# Tuning a minibinder against an Aquimarina metallo-beta-lactamase domain protein

Our target was a metallo-beta-lactamase domain-containing protein from Aquimarina.

Target sequence: MPKFFLLFATIFSCFFSRAQENISITYTGNMGVYITDKQSSVLIDGLHTRYGDDYLFPTAKLVNEINTQLQPDVILFTHYHGDHFSVELAKEYLKKNKETHVFGANQITKHFSSNSNQIHTIATNDYNKQIKPIKKATITGFKVDHVGKRHSAVENVGFIIEISNKKILHVGDTDWLQEINLFDQLKLSEEAIDIAILPYWMLLSDNATLLIKENINTKHIIATHISPQIKKEELSKLKNTYPHVHFFTKLKQQIQL

Starting binder sequence: MIILNNGKYIIKYRKIPSSSPKDDSEVEETLEELKERFPLGYEVFLEIVKLLKNYYVFIEIDGDIADVYITDLDTGEEYQLIIKKIK

In silico complex, binder last:
């Protein structure tokens, strides 16, 4: 082979290898995150409004950026509480972005047209995982019980997003729920999770490190659902206890993989 | 928010954020317990839920205070009916 042809093939090989390393995760408020590898894009719990004083929410500027610039291919909602979901903002997004796929439980998807192959209802009558490829991403949805007996009728669902050979878990508003052996039913430690997005209160358990290792077994943790009114001392204590956890507290905070 | 005060009871009704991520009390009381111990509050509850097509109710009672949490199951919106006895 000519030396020029061999050199060209080597450069081409290196170029393909680097294309799979650019995943970004951007905080949109409360448990909202925007995930992209530049080919596929997913927004989870990112279209919601002010919901009292204890929940960070996207600014009007950020909502406009979501609608017109970020334009996720897939929008996911873990449950219908107002600190995670706005039916009005979701409908407004879909008017502007007609090819977007939507995932959630029936409490979410009943607000949208049922005659579209773009609306995906996650069943909540058992813990079976439902898997759907969308472009170059794969979305897995499943029931994950909402914390609190008061919220037993809430259809909280978790997601695994596979993008650029990374698996990103988002669990919504769950907790360990040991009384029902929730995580024995979910079997997430077998899924090879690269990043787990958890509500911060799952770190408050005395044995949280062991529980995460045994029940999720993830390389990285992002802590979310952190009140903008959290006391500085409380947040500092959590950060000192968990120095390797990524704490999302400010809009547009970002990590790259 | 609506506040009613008849000198024996204070009754408050308000829309609330849907959840506290950690409730300190998860002891659920029945509608019969509410009716027996807080009969005026029970009557107000009955009038409120006439406005809802589908709802879920969760009741906590601690001494002279009843907290009645009402969820509209079509929207996920939550409301709190608080009944407080005055001595």
């Amino acid at each position: 082979m000519p030396k020029f042809f061999l050199l060209f093939a080597t450069i081409f090989s290196c170029f393909f290898s680097r294309a799979q390393e650019n995943i970004s995760i951007t905080y949109t408020g409360n448990m909202g995150v925007y995930i992209t590898d530049k080919q596929s894009s997913v927004l989870i719990d990112g279209l919601h409004t002010r919901y009292g004083d204890d929940y960070l929410f996207p600014t009007a500027k950020l909502v406009n950026e979501i609608n017109t610039q970020l334009q996720p291919d897939v929008i996911l909602f873990t449950h219908y509480h107002g600190d995670h979901f706005s039916v009005e903002l979701a409908k407004e997004y879909l008017k502007k972005n007609k090819e977007t796929h939507v995932f959630g439980a029936n409490q979410i998807t009943k607000h949208f047209s049922s005659n579209s192959n773009q609306i995906h209802t996650i069943a909540t009558n058992d813990y079976n995982k439902q898997i759907k490829p969308i472009k170059k991403a794969t979305i897995t949805g499943f029931k994950v019980d909402h914390v609190g007996k008061r919220h037993s009728a809430v259809e909280n669902v978790g997601f695994i997003i596979e993008i650029s050979n990374k698996k990103i878990l988002h669990v919504g508003d769950t907790d360990w729920l040991q009384e029902i052996n929730l995580f024995d039913q979910l079997k997430l430690s077998e899924e090879a999770i690269d990043i787990a997005i958890l509500p911060y209160w799952m770190l408050l358990s005395d044995n949280a490190t062991l529980l995460i290792k045994e029940n999720i077994n993830t390389k990285h943790i992002i802590a979310t659902h952190i009140s903008p009114q959290i006391k500085k001392e409380e947040l500092s204590k959590l950060k000192n206890t968990y120095p390797h956890v990524h704490f999302f507290t400010k809009l547009k905070q970002q990590i790259q993989l | 928010m609506i506040i009613l005060n008849n000198g024996k009871y204070i009754i408050k009704y308000r829309k609330i954020p849907s959840s506290s991520p950690k409730d300190d009390s998860e002891v659920e009381e029945t509608l019969e317990e509410l009716k027996e111990r807080f009969p005026l509050g029970y009557e107000v509850f009955l009038e409120i839920v006439k406005l809802l097509k589908n709802y879920y109710v969760f009741i906590e009672i601690d001494g002279d205070i009843a907290d009645v949490y009402i969820t509209d199951l079509d929207t996920g919106e939550e409301y709190q009916l608080i009944i407080k006895k005055i001595k």

None of these binders was made or tested; every structure and every effect on binding was computed.

## The binder's charged contacts

Let's begin with E78R on the binder: predicted affinity decreased relative to the starting design, our first template. Glu78, on the binder's fifth strand, had formed a salt bridge with the target's Arg150 and a hydrogen bond to its His151. With arginine there, the binder could not be placed reliably. A plausible reading is that a long, positive side chain was unwelcome beside the target's own arginine. The template stayed as it was.

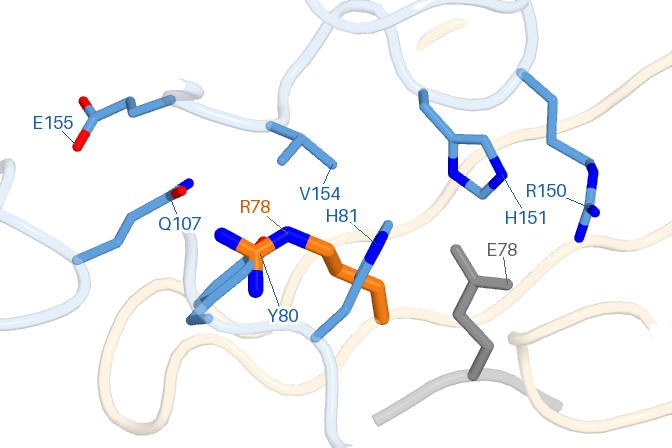
E78R overlaid on the template's pose near the target's His81, Arg150 and His151, with the old side chain gray, the new one orange and target residues blue. These views use one predicted model apiece and draw its polar contacts as dashes; the text counts only contacts that most of the models share.

K22I was predicted to be binding-neutral. Lys22, in a binder loop, had rested against Trp201 on a target helix, whereas isoleucine only grazed that tryptophan and the neighboring Tyr200. Both side chains can offer hydrocarbon to an aromatic ring, and apparently little depended on how closely they did so here. The template kept its lysine.

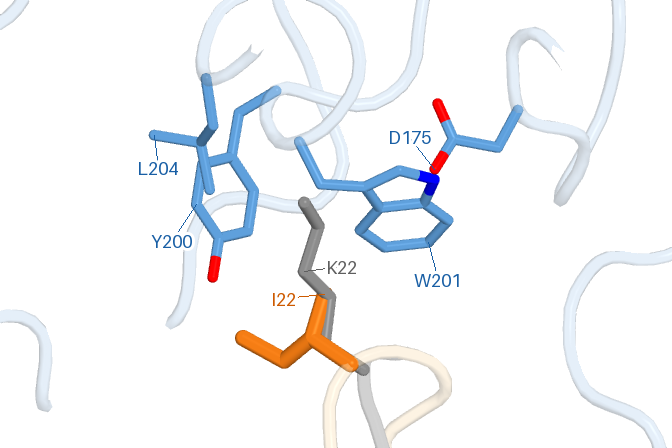
K22I beside the target's Asp175, Tyr200, Trp201 and Leu204.

What D74A produced, where the target was concerned, was weaker predicted binding. The binder's loop residue Asp74 had made a salt bridge with Lys110 on a target helix. Alanine has no charge to offer, and the mutant had no dependable bound arrangement. That suggested the charge pair helped to position the binder, and Asp74 stayed.

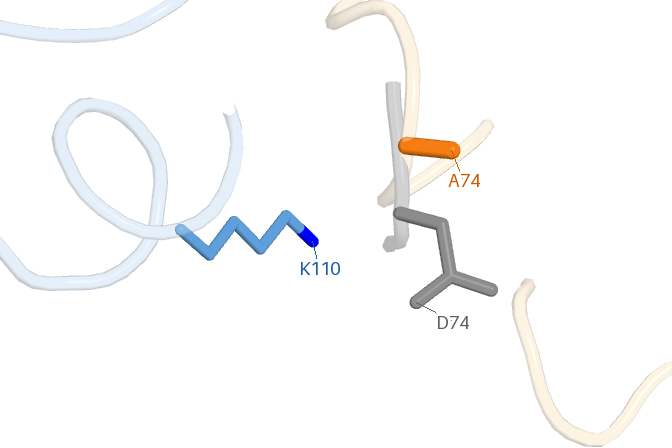
D74A with the target's Lys110.

Were the binder to take on L73I+E78Q, the result, as computed, would be a loss of binding. Leu73, in a binder loop, had brushed the target's Tyr80, Gln107, Lys110 and Ala153, while the binder's Glu78 had engaged the target's Arg150 and His151. Isoleucine moved a branch closer to the backbone, and glutamine removed a charge. The modelled complex was too uncertain to show new contacts, and we cannot assign the loss to either substitution alone. Neither was kept.

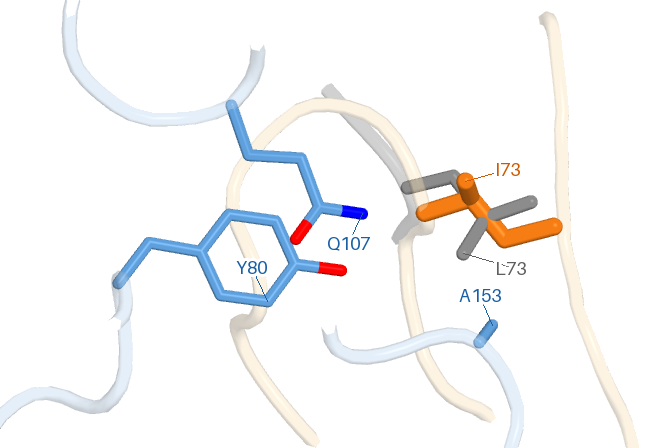
The L73I substitution near the target's Tyr80, Gln107 and Ala153.

## The edges of the interface

The short version for E26G: likely better binding, by prediction. The binder's loop residue Glu26 had only skimmed the target's Lys149, and glycine made no lasting contact at all. So the contacts did not explain the gain; you might even have expected an acid near a lysine to help. Perhaps the loop sat better without that negative charge. E26G went into the template.

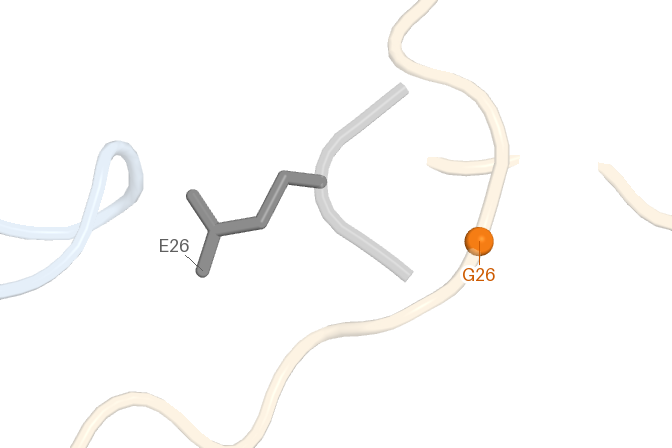
E26G, with the old binder overlaid on the new pose and no target residue near enough to draw.

With G76S on the binder, modelled affinity roughly matched the template's. Gly76, on the binder's fifth strand, had made only glancing contact with the target's Tyr80 and His81. Serine settled against both and hydrogen-bonded to the Tyr80 backbone. Meanwhile, though, the binder's Glu78 lost its hydrogen bond to the target's His151. The changes may have cancelled out, and the serine was not carried forward.

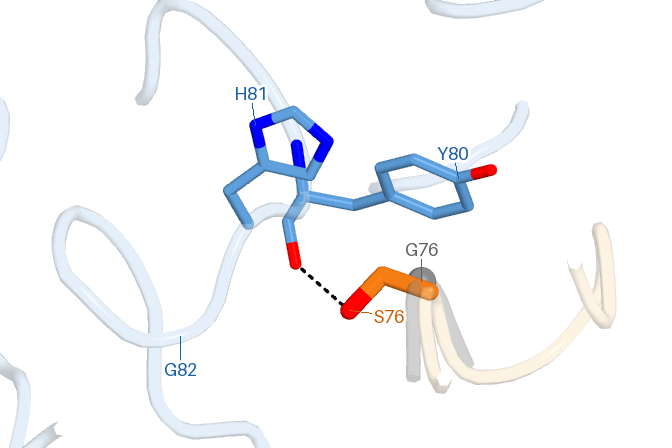
G76S beside the target's Tyr80, His81 and Gly82.

## The third strand and the loop facing the target's Tyr51

Y56F+F58K was a large loss for predicted binding. Both positions lay on the binder's third strand, where Tyr56 had hydrogen-bonded to the target's Ser152 and leaned on its Ala153, and Phe58 had lain against the target's Lys149 and Arg150. This mutant removed the hydroxyl at 56 and put a positive charge at 58, facing an already positive patch. No trustworthy placement emerged. Either substitution could have done the damage, and both were dropped.

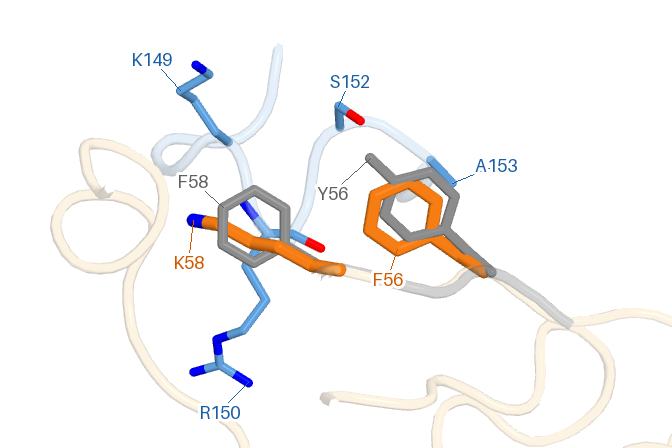
Y56F+F58K overlaid on the template's pose, with the target's Lys149, Arg150, Ser152 and Ala153.

What F58Y produced in the prediction was essentially unaltered binding. Tyrosine lay against the target's Lys149 and Arg150 just as phenylalanine had. An aromatic face suits such residues, since it can meet both their hydrocarbon stems and their positive ends. The extra hydroxyl found no evident partner, and the template retained Phe58.

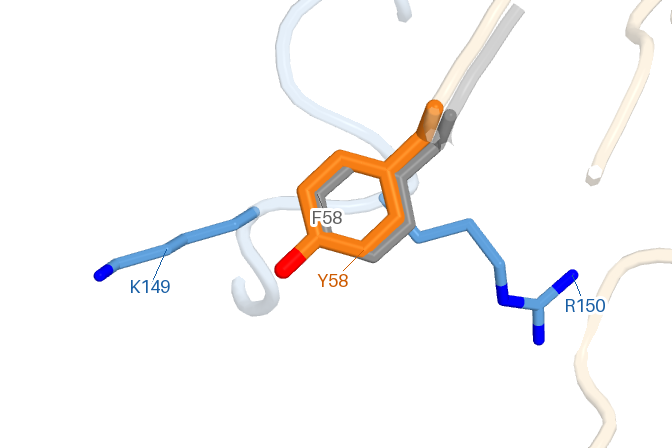
F58Y next to the target's Lys149 and Arg150.

Had the binder taken on F58I, the expected result would have been a large loss of binding. Where phenylalanine had covered the target's Lys149 and Arg150, isoleucine left the binder without a convincing docked position. Notice that isoleucine is hydrophobic too. Set beside the tyrosine mutant, this suggested that the site needed a broad, flat ring, and that greasiness alone would not do. Phe58 stayed in the binder.

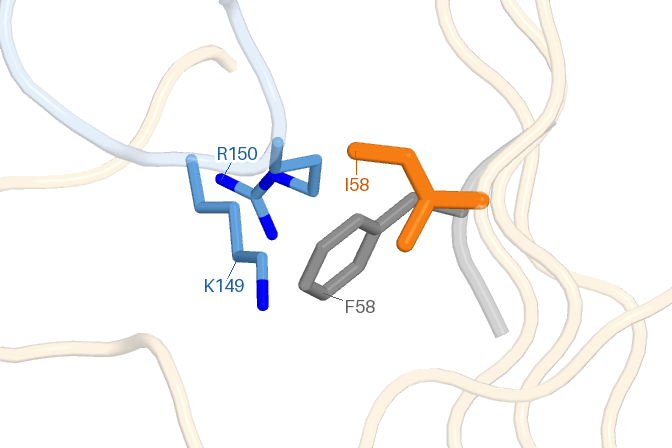
F58I with the target's Lys149 and Arg150.

The short version for S18D+F58E: likely far worse binding, according to the prediction. In its binder loop, Ser18 had nestled against the target's Tyr51 and His81, with a backbone hydrogen bond to the former and a hydrogen bond to the latter. The binder's Phe58 had still faced the target's Lys149 and Arg150. Glutamate might look like a natural partner for those residues, yet the mutant's bound structure was unresolved. Losing the ring would fit the other results at 58, but the aspartate may have contributed too. The template was unchanged.

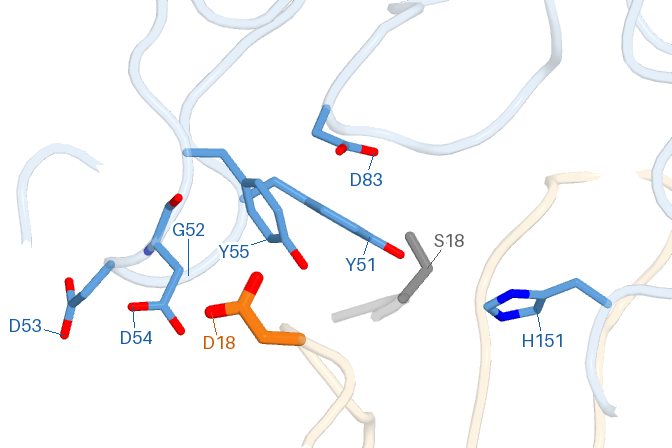
The S18D substitution overlaid on the template's pose, near target residues including Tyr51, Asp53, Asp54, Tyr55 and Asp83.

With P17Y+Y56H on the binder, predicted affinity increased greatly relative to the template. The binder's loop residue Pro17 had touched the target's Tyr51; tyrosine spread across the target's Tyr51 and Gly52 and made a backbone hydrogen bond with its Tyr55. At binder position 56, histidine stayed against the target's Ala153 but, in this model, lacked the old hydrogen bond to Ser152.

The neighboring contacts shifted as well. The binder's Ser18 gave up its backbone hydrogen bond to the target's Tyr51 and its packing against His81, and gained a hydrogen bond to the target's Arg150. The binder's Ser19 gained a backbone hydrogen bond to the target's Tyr55. Replacing proline frees a backbone, which might have let the loop settle more comfortably, but neither substitution was tried alone, so the credit belongs to the pair. Both joined E26G in the template.

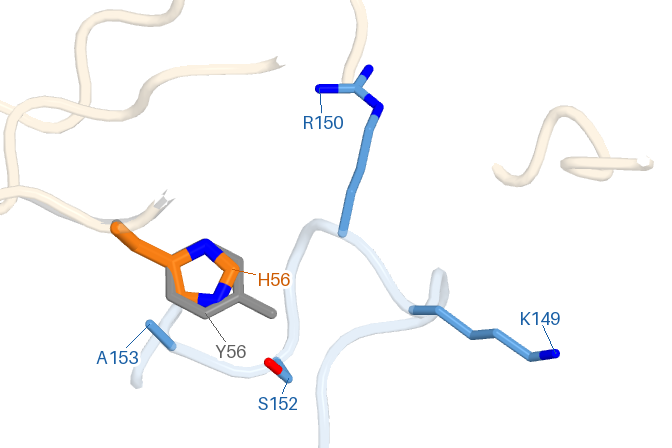
The Y56H substitution among the target's Lys149, Arg150, Ser152 and Ala153.

## Around the rim and the target's Tyr80

E29F was binding-neutral in the calculation. Neither glutamate nor phenylalanine at this binder loop position held any persistent contact with the target. Even a drastic change of chemistry apparently mattered little without a partner, and it was not adopted.

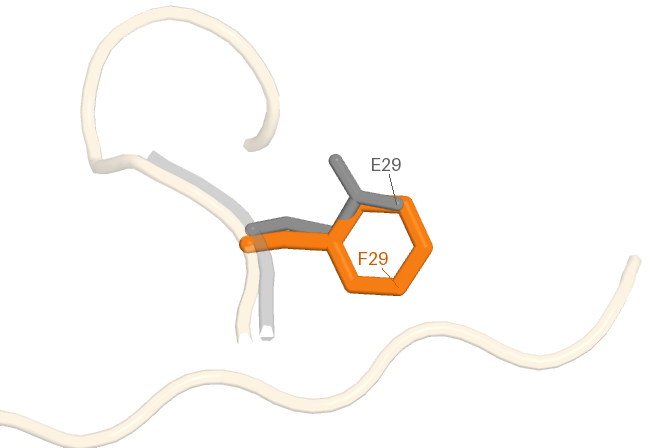
E29F, with no target residue close enough to be drawn.

What L73F produced, as modelled, was much weaker binding. The binder's Leu73 had only lightly touched the target's Tyr80, Gln107, Lys110 and Ala153. Phenylalanine pressed against Tyr80, Gln107 and Ala153 and made a backbone hydrogen bond with Lys110. Elsewhere, the binder's Asp24 gained a hydrogen bond to the backbone of the target's Lys149, and the binder's Thr71 closed in on the target's Tyr80. However, the binder's Asp74 lost its backbone hydrogen bond to the target's His111.

So a fuller interface was no guarantee of a better one. The bulky ring may have disturbed the neighboring aspartate, although the contacts hardly explained a loss this large. The leucine remained.

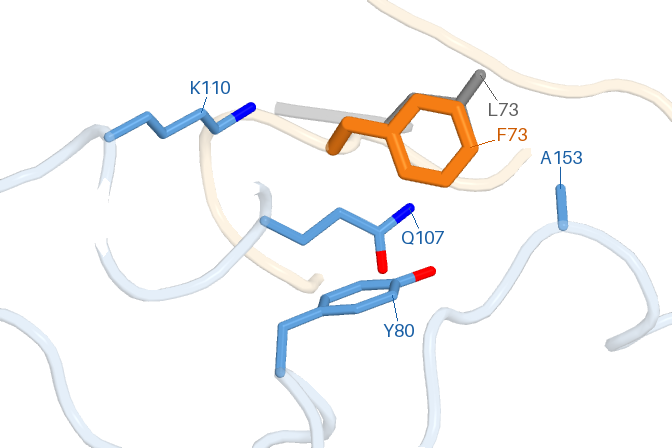
L73F among the target's Tyr80, Gln107, Lys110 and Ala153.

Were the binder to take on T71A, the prediction said, the result would be an improvement in binding. On the binder's fourth strand, threonine and alanine alike just grazed the target's Tyr80. The visible difference was nearby, where the binder's Leu73 now sat against the target's Ala153. Trimming a branched, polar side chain may have allowed a snugger fit. T71A was added to the template.

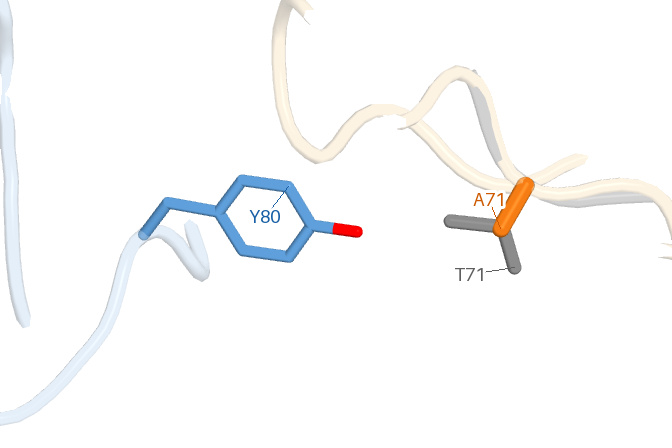
T71A beside the target's Tyr80.

## Along the target's Lys149 to His151

The short version for G26Q: likely no change in computed binding. Glycine in this binder loop had by now come faintly into contact with the target's Lys149, and glutamine made a backbone hydrogen bond with that residue. Think back to E26G. Since glutamine did about as well as glycine, that earlier gain seemed more likely to reflect removal of the charge than added flexibility. The template kept Gly26.

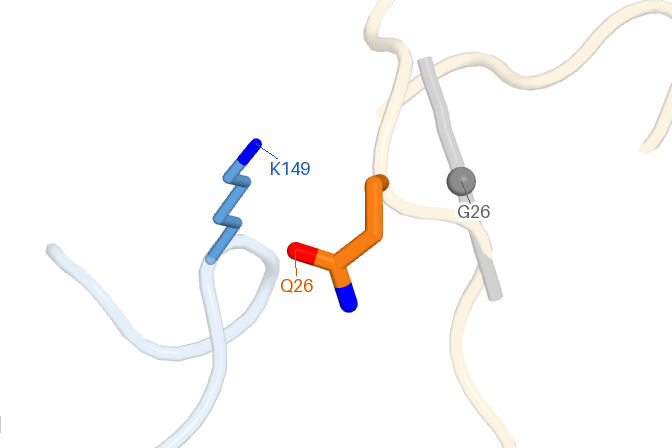
G26Q near the target's Lys149.

With E78G on the binder, predicted affinity was about level with the template's. The binder's Glu78 had hydrogen-bonded to the target's His81 and His151 and formed a salt bridge with its Arg150. Glycine kept none of this, but the binder's Tyr17 recovered a backbone hydrogen bond to the target's Tyr55, and the binder's Tyr69 came to rest on the target's His151. Those contacts may have compensated. The acid was thus dispensable in this template, which hinted that E78R had suffered from the arginine's charge or bulk. The glycine was not carried forward.

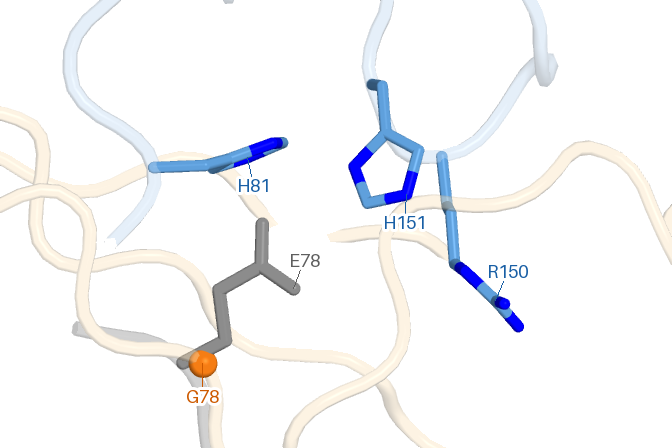
E78G near the target's His81, Arg150 and His151.

## The interface as a whole

The best design carried P17Y+E26G+Y56H+T71A. It was predicted to bind far better than the starting design, and its interface was modelled with confidence.

Its sequence: MIILNNGKYIIKYRKIYSSSPKDDSGVEETLEELKERFPLGYEVFLEIVKLLKNYHVFIEIDGDIADVYIADLDTGEEYQLIIKKIK

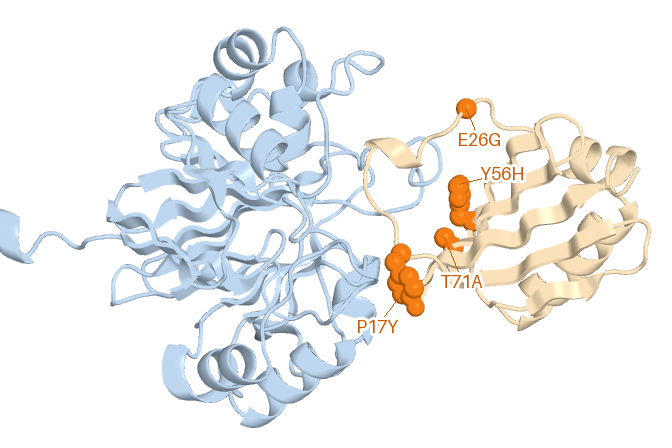
The whole final complex, with the target pale blue, the binder pale orange and the side chains that differ from the start as orange spheres.

So what did this target want? The predictions favored a binder gathered around the target loop holding Lys149 and Arg150. The clearest preference was for an aromatic ring at binder position 58, either phenylalanine or tyrosine. In the final model, the target's Arg150 also met the binder's His56 and Tyr69 through packing, Ser18 through hydrogen bonds, and Asp23 and Glu78 through salt bridges, although that glutamate could be spared. The binder's Asp24 lay against the target's Gly148 and Lys149, and its Pro21 against the target's Val147 and Trp201. Like Asp23 and Tyr69, these binder residues were never varied, so their importance remained open.

The predictions also favored the binder's Tyr17 and His56 as a pair. The tyrosine covered the target's Tyr51 and Gly52, and the histidine, in the final model, did hydrogen-bond to the target's Ser152. Elsewhere on the binder they favored aspartate at 74 facing the target's Lys110, leucine at 73, a small alanine at 71 and an uncharged residue at 26. They argued against giving up the ring at 58, removing the acid at 74, enlarging 73 to phenylalanine, or placing an arginine at 78 beside the target's Arg150.